The target is a GyrI-like domain-containing protein from Pseudomonadota, possibly a single domain of it: MPMSAIERKVLEKEQPILFIRRRLSFADLQRTMGECFGALYGHGQAAGLAIAGLPVARFVSTGPGLWTVDFVMPLAASAESNGEMQMGVLPSGPVAFAVHHGAYDSLSETNAAIEGWIETNGFAVGGPPWESYVTSPGETPDPADWRTEVFWPLKS

The starting design is an 87-residue minibinder: MVKTVTFEVDGIRVFLVIRKKPDGKLKIFIGLTDKENPTNRASMTLDVNDLEALRVGLRGLEFGFDDMEQVKRLAERIVEEVEKFLS

In silico complex, binder last:
């Protein structure tokens, strides 16, 4: 299976984050991701922030043209904004959730499947979805072993 | 009514989910992935009344790509698949 079963689950607490927001053309995601995560995690380490999780991309706007993406560093507690790095949260509450298996070339299929599941089960999308990159390509060289957690907020 | 279609245009893998809603309107998920660099991805969902509204919505691709002939070929192919679904 290229993905886990889709499930509804409840996130019990908001997740404090620092994030960088970018408006991207199609070809920019890979480069911008590397730059933004490098900047975020470098700052977190240098400033002694309590880094609380794996890199996240939040897809704020997916309309035609430019795509607005948040590159997110989870934190154990709120921190000060720093230049283009903004303090915020990932929401609590119900989500549709699945784990994507393998390389990124089929992530659109996983996201489409979750969106379809939401509709078929009578739920509604409640906010921008996000992906948590729970494997590192440097520590996990075989793309078949990569895992990406995919979250779609649901309206309560 | 739902149809899933996958195709490739100029190195871009297109994953298309076409839904016809009970009121006759269309909901179309469009996933785009660069085959050479799959981290380069984008998606959109268009909720449109008809094919003309779809064509208008797809012009938005012009802002996300540098090659206008590529955008034209992507849009034409997406419209073609939706037309097949409706026929």
């Amino acid at each position: 299976m290229p993905m886990s079963a889709i499930e509804r689950k409840v996130l019990e607490k908001e997740q404090p984050i620092l994030f960088i927001r970018r408006r991207l053309s199609f070809a920019d995601l890979q480069r911008t991701m590397g730059e933004c995560f490098g900047a975020l995690y470098g700052h977190g380490q240098a400033a002694g922030l309590a880094i609380a999780g794996l890199p996240v991309a939040r897809f704020v706007s997916t309309g035609p043209g430019l795509w607005t993406v948040d590159f997110v560093m989870p934190l154990a507690a709120s921190a000060e904004s720093n230049g283009e790095m903004q303090m915020g949260v990932l929401p609590s509450g119900p989500v549709a959730f699945a784990v994507h298996h393998g390389a990124y070339d089929s992530l659109s299929e996983t996201n489409a499947a979750i969106e379809g599941w939401i509709e078929t089960n009578g739920f509604a999308v409640g906010g921008p979805p996000w992906e948590s990159y729970v494997t590192s390509p440097g520590e996990t060289p075989d793309p078949a072993d990569w895992r990406t957690e995919v979250f779609w907020p649901l309206k309560s | 009514m739902v149809k899933t279609v996958t195709f490739e245009v100029d190195g871009i893998r297109v994953f298309l989910v076409i839904r016809k809603k009970p009121d006759g309107k269309l909901k179309i998920f469009i996933g785009l992935t660069d085959k050479e660099n799959p981290t380069n991805r984008a998606s959109m969902t268009l909720d449109v009344n008809d094919l003309e509204a779809l064509r208008v919505g797809l012009r938005g691709l012009e802002f996300g790509f540098d090659d206008m002939e590529q955008v034209k070929r992507l849009a034409e192919r997406i419209v073609e698949e939706v037309e097949k679904f409706l026929s």

The site spans two target loops, around F26 and from T62 to L66, the strand residue W67, and a helical face running from L107 to T120. The binder's fourth strand makes a backbone hydrogen bond to target W67. Its second and third strands reach the helical face and target F26, while its first helix lies against the loops.

Every effect on binding described here comes from a computed assessment of modelled structures, with nothing measured in a lab. Each step edits the current lead, meaning the best design so far, and is judged against it.

What happens with N37S+G64E, in a binder loop and the first helix? Predicted affinity decreases sharply. Binder N37 only grazes target Q30, while G64 makes a backbone hydrogen bond with target F26. The variant cannot be placed reliably on the target. Glycine lets backbones approach closely, so a glutamate may crowd this spot, but the effects of the two edits cannot be separated.

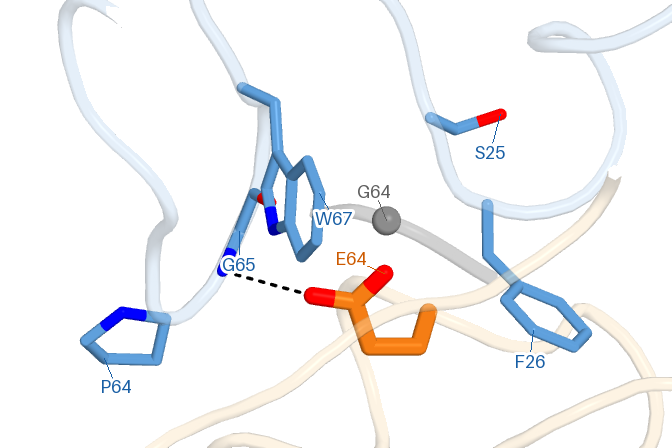
G64E is shown near target F26, P64, G65 and W67, with the old side chain gray, the new one orange and the target's residues blue. Here and below, any dashes link polar atoms that lie close in one sampled model; the text counts only contacts that most of the models share.

How does T45H fare on the binder's fourth strand? It is predicted to bind worse. The threonine hydrogen-bonds to target E115, and with histidine there is no dependable model of the complex. A small hydroxyl may meet that carboxylate at a distance and angle that the larger ring cannot match.

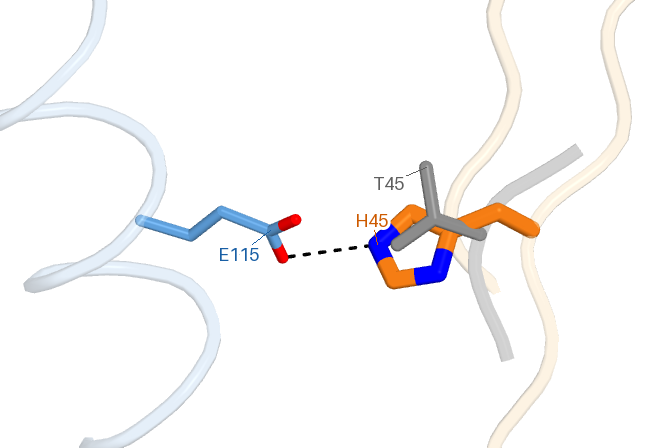
T45H is shown beside target E115.

What does D34Y do on the third strand? The result is a large predicted loss. Binder D34 rests against target F26, and although pairing one aromatic ring with another sounds attractive, the variant has no clear binding position. There may be too little room for tyrosine, or the aspartate may help shape the binder loop that follows.

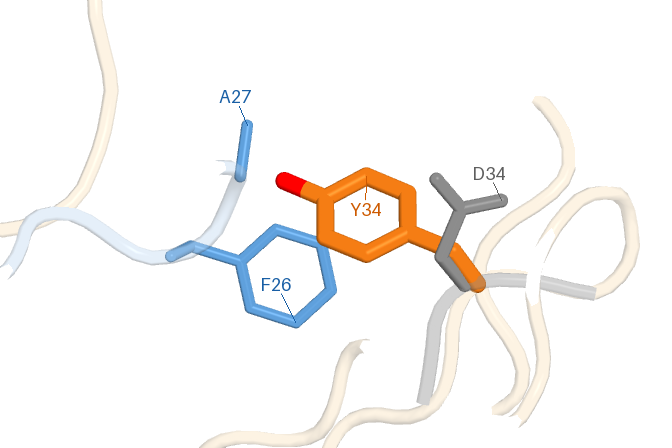
D34Y is shown near target F26 and A27, with the variant laid onto the earlier design's pose.

And R41A, on the fourth strand? This edit is predicted to impair binding severely. Binder R41 lies against target L107 and forms a salt bridge with target E131, using both its long hydrocarbon stem and its charged tip. Alanine has neither, which probably explains why the variant finds no convincing fit.

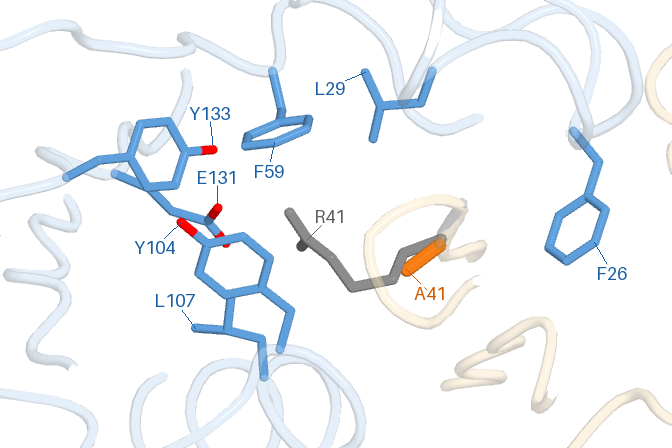
R41A is overlaid on the earlier design's pose, among target residues including Y104, L107 and E131.

Where does T33N take the design? Predicted affinity decreases steeply. Binder T33, on the third strand, sits against target D105, and the asparagine variant is too uncertainly placed to read its contacts. Threonine's branched side chain suits a strand better than asparagine does, so the cost may lie partly in the binder's own shape.

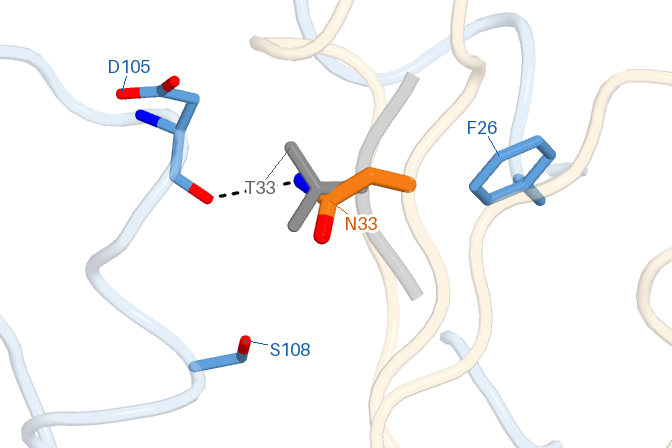
T33N appears with target F26, D105 and S108.

What comes of L46W on the fourth strand? It is predicted to be very harmful. Binder L46 makes a nonpolar contact with target P64, and no trustworthy complex emerges with tryptophan. Aromatic rings often stack well on proline, but this one may be too bulky for the space that leucine fills.

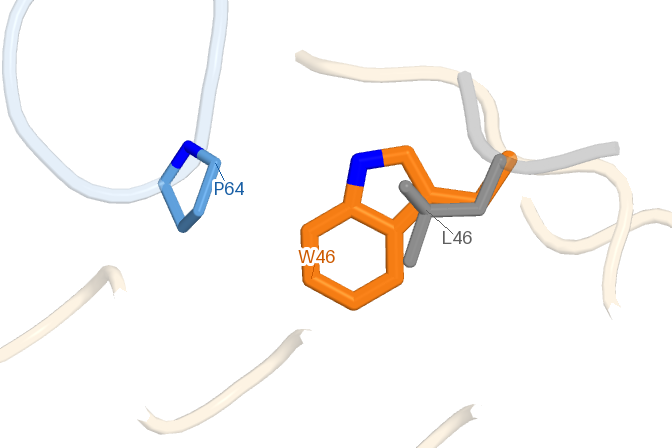
L46W is shown next to target P64.

How about N40H, in the loop before the fourth strand? The variant is predicted to bind far worse. Binder N40 touches target A27 and hydrogen-bonds to the backbone of target A27, L29 and Q30, at the start of a helix. With histidine the binder's placement becomes uncertain, perhaps because a rigid ring fits poorly against that turn of backbone.

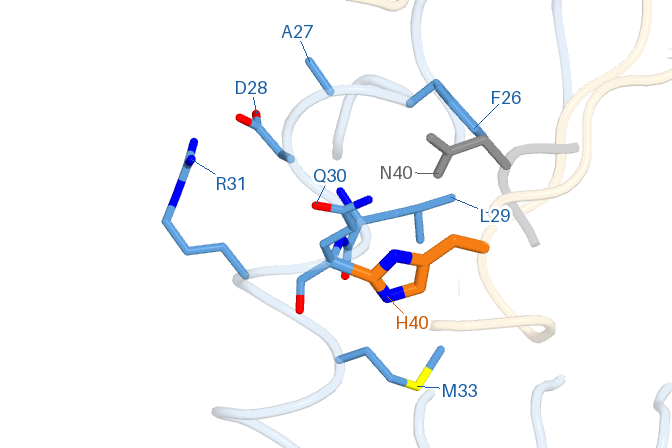
N40H is shown with target residues including F26, A27, L29 and Q30.

What does S43D bring to the fourth strand? Predicted affinity increases. Binder S43 makes the backbone hydrogen bond to target W67, and aspartate keeps it while also touching and hydrogen-bonding to target S108. The slightly longer side chain seems to tie the strand to the target's helical face. S43D is carried forward, and this variant replaces the starting design as the current lead.

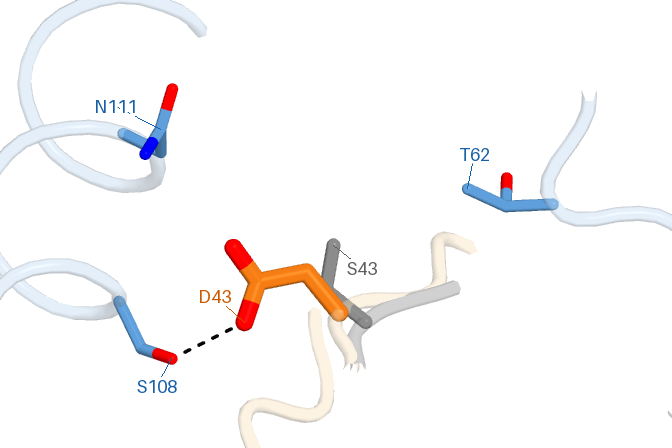
S43D appears with target T62, S108 and N111.

How does the current lead respond to G60Y in the first helix? There is a large predicted loss. In the current lead, binder G60 only brushes target P64 and G65, and with tyrosine there is no reliable arrangement of the partners. A light contact need not mean spare room: the helix probably passes too close to this loop to admit a ring.

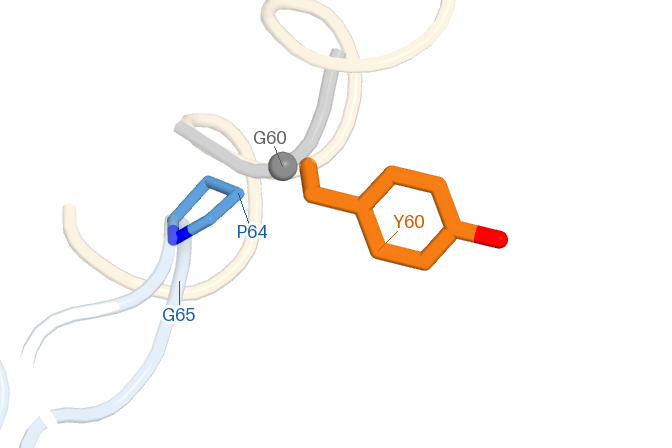
G60Y is shown beside target P64 and G65.

What about F63E, a turn further along that helix? It is predicted to improve binding greatly. Binder F63 lies against target G65, whereas the glutamate lies against target L66. Elsewhere, binder D43 gains a hydrogen bond to target N111 but comes near the like charge of target E131, and binder G64 loses its backbone bond to target F26.

These mixed changes do not readily explain so large a gain, though a flexible, polar side chain may suit this spot better than a ring. F63E joins S43D in the current lead.

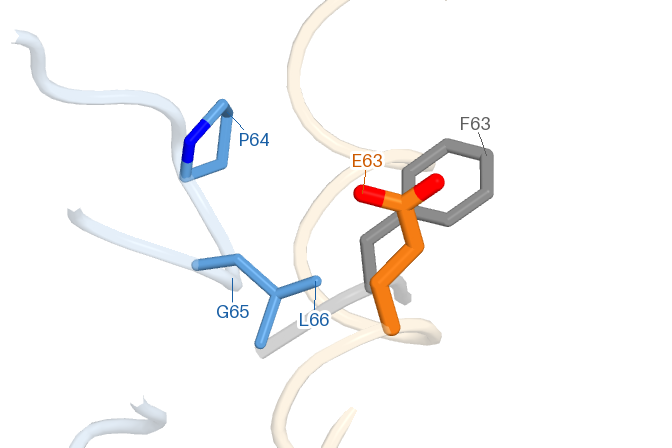
F63E is shown with target P64, G65 and L66.

What happens with E63W at the same position? Predicted affinity decreases markedly. Tryptophan contacts target G65 instead of L66, much as phenylalanine does, and binder D43 loses both its bond to target N111 and its closeness to target E131. With both aromatics faring much worse than glutamate, a large ring appears ill suited here. The current lead keeps E63.

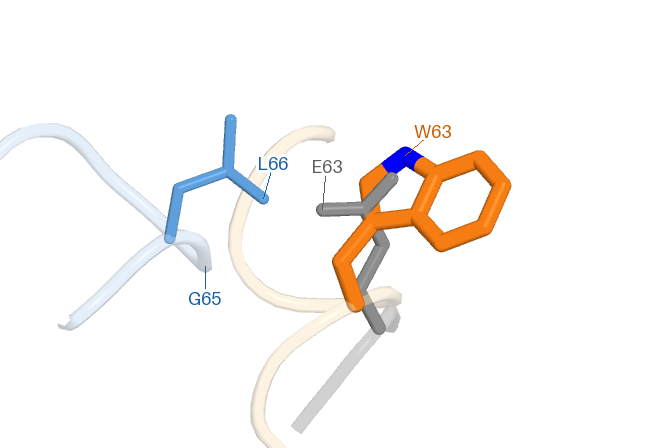
E63W appears beside target G65 and L66.

How does R41I compare with the current lead? It is predicted to bind much worse. Isoleucine could in principle replace the arginine's nonpolar contact with target L107, but it cannot form the salt bridge to target E131, and the variant has no well-defined placement. Taken with R41A, this suggests that the position needs arginine's reach, its charge or both.

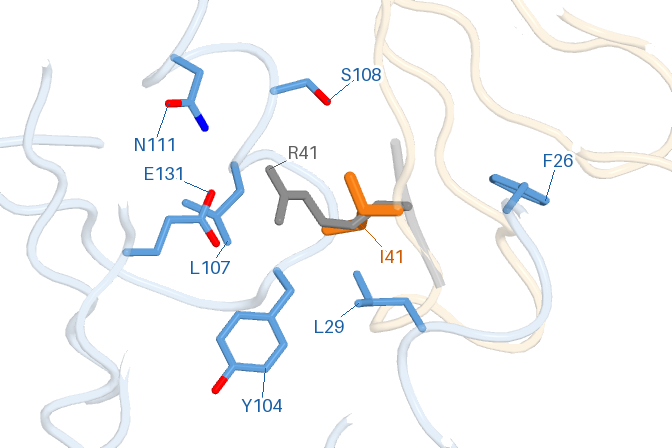
R41I is superimposed on the earlier design's pose, near target Y104, L107, N111 and E131.

What follows from R13K+G57R, on the second strand and first helix? Together they give a predicted gain. Binder K13 keeps the arginine's hydrogen bond to the backbone of target D105 and its salt bridge with target E109. Binder G57 skims target P64, and R57 makes only glancing contact with target G63 and P64.

Elsewhere, binder E63 adds contact with target G65, and binder G64 regains its backbone bond to target F26. Binder D43 gives up its bond to target N111 but is no longer close to the negative charge of target E131. A subtle reseating may account for the gain, though neither edit can be credited alone. Both enter the current lead.

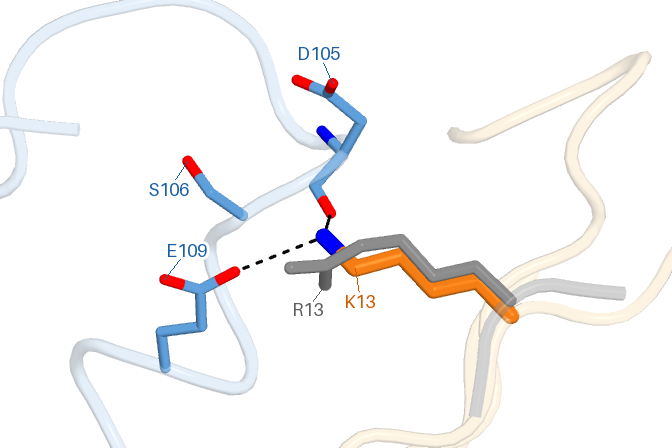
R13K is shown with target D105, S106 and E109.

What is the effect of P38R, in the loop before the fourth strand? The edit is predicted to be strongly harmful. Binder P38 rests on target D105, so arginine might seem to offer a salt bridge, yet the modelled complex becomes unreliable. Proline restricts the backbone, and it may be holding this loop in shape for its neighbours' contacts.

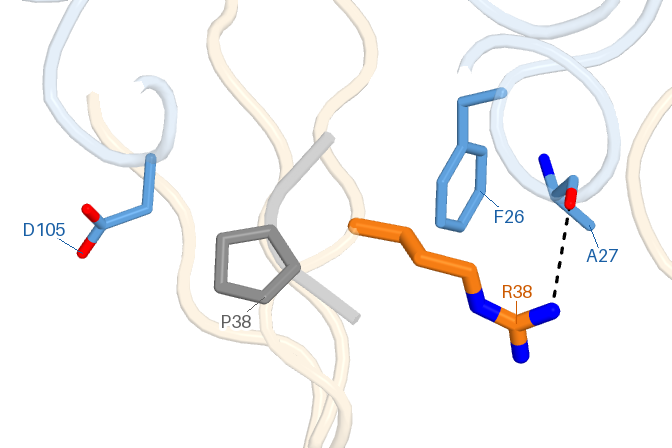
P38R appears near target F26, A27 and D105.

And A42V, on the fourth strand? Predicted affinity decreases substantially. Binder A42 sets its methyl group against target W67, right beside the backbone bond made by binder D43. Valine is normally at home in a strand, but this variant has no credible fit, perhaps because the extra bulk holds the two backbones apart.

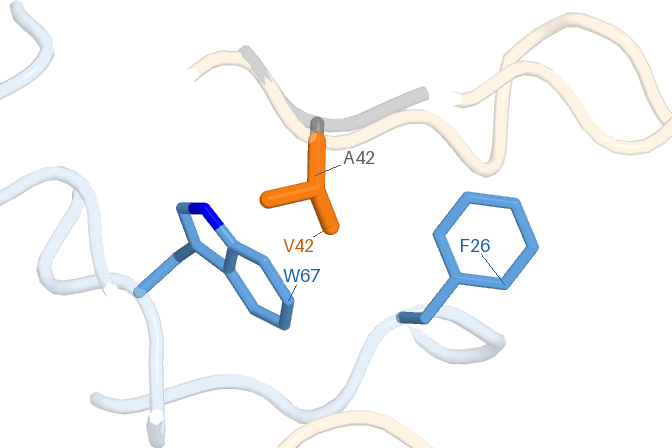
A42V is laid onto the earlier design's pose, beside target F26 and W67.

How does N40L+T45S play out? The pair is predicted to be harmless, leaving binding about the same. Binder L40 trades the asparagine's hydrogen bonds for contact with target F26 and Q30, while S45 keeps the hydrogen bond to target E115 without threonine's added packing. Binder K27 gains a salt bridge with target E115, and binder L32 reaches target W67. Against that, binder K13 loses its salt bridge with target E109, and binder D34 its contact with target F26.

The gains and losses may cancel. At least in this combination, the asparagine's bonds are dispensable, which points to shape as the trouble with N40H. Neither edit is carried forward.

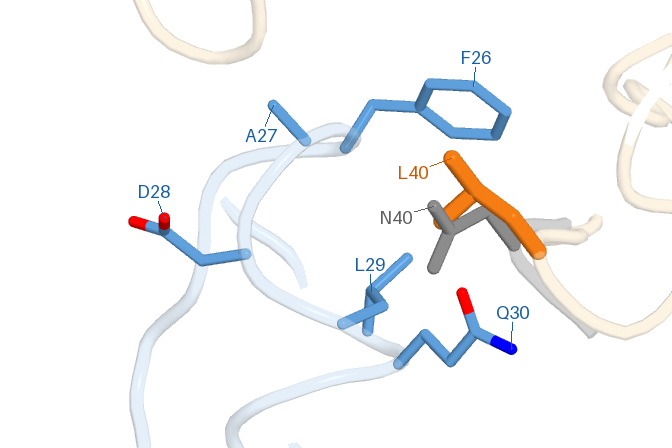
N40L is shown alongside target F26 through Q30.

What does L32K do on the third strand? It brings a large predicted loss. Binder L32 is part of a largely nonpolar cluster around target F26, along with binder I12 and F65. The lysine variant cannot be positioned with any certainty, plausibly because burying a charge beside that ring is costly.

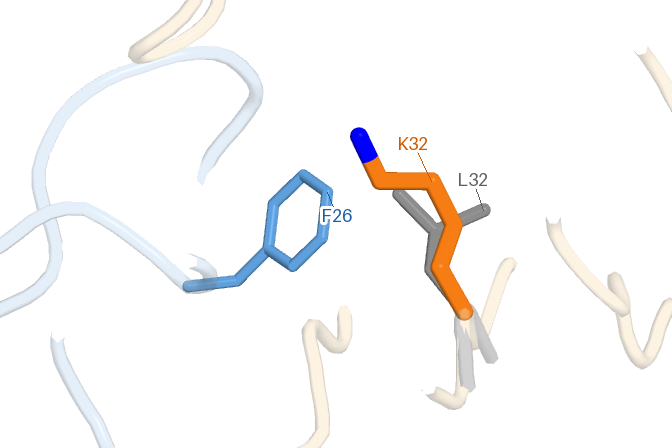
L32K is shown next to target F26.

How does R19L fare on the second strand? It is predicted to impair binding. Binder R19 lies against target E119, which the shorter leucine hardly reaches. Binder D43 recovers its hydrogen bond to target N111, but that apparently does not compensate. A long, positive side chain probably suits this acidic end of the target helix, so the current lead keeps R19.

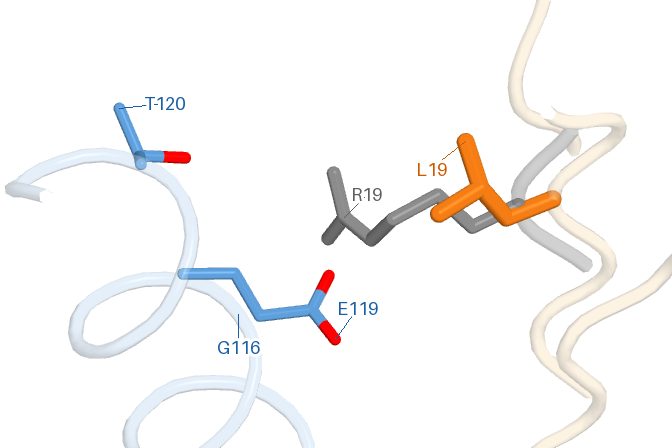
R19L appears with target G116, E119 and T120.

The best design overall carries R13K+S43D+G57R+F63E and is predicted to bind far better than the start, with a confidently modelled interface: MVKTVTFEVDGIKVFLVIRKKPDGKLKIFIGLTDKENPTNRADMTLDVNDLEALRVRLRGLEEGFDDMEQVKRLAERIVEEVEKFLS

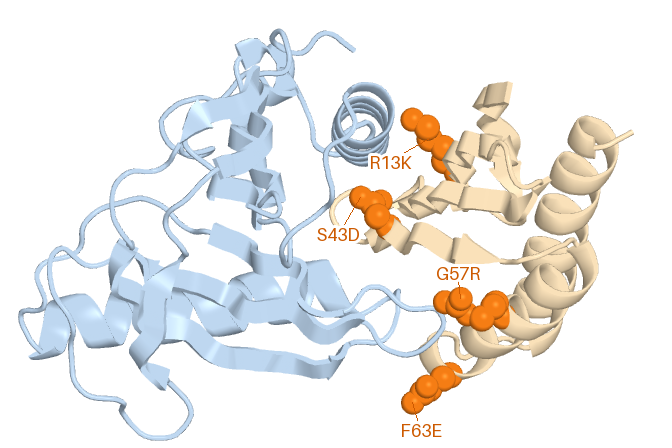
The whole final complex has the target in pale blue and the binder in pale orange, with the side chains of R13K, S43D, G57R and F63E as orange spheres.

So what does this target want from a binder? The predictions favor a fourth strand that lies close to target W67, with a small alanine at binder position 42 and an aspartate at 43 reaching target S108. On the same strand, they favor arginine at 41 for target L107 and E131, a small hydroxyl side chain at 45 for target E115, and leucine at 46 against target P64.

Around that core, the modelled interface surrounds target F26 with binder I12, L32, D34 and F65. Long, positive side chains at binder positions 13, 19 and 27 face target E109 and E119, while binder T33 and P38 rest against target D105. In the binder's first helix, the predictions favor glutamate over an aromatic at 63 and glycine at 60, and probably glycine at 64 too, though that position is edited only as part of a pair.

The predictions argue against adding bulk at binder positions 34, 42, 46 and 60, placing histidine at 40 or 45, or putting lysine at 32. They also disfavor asparagine at 33, arginine at 38, and shorter nonpolar replacements for R19 or R41. The predicted gains all come from polar or charged side chains that leave the close fit around target F26 and W67 largely intact.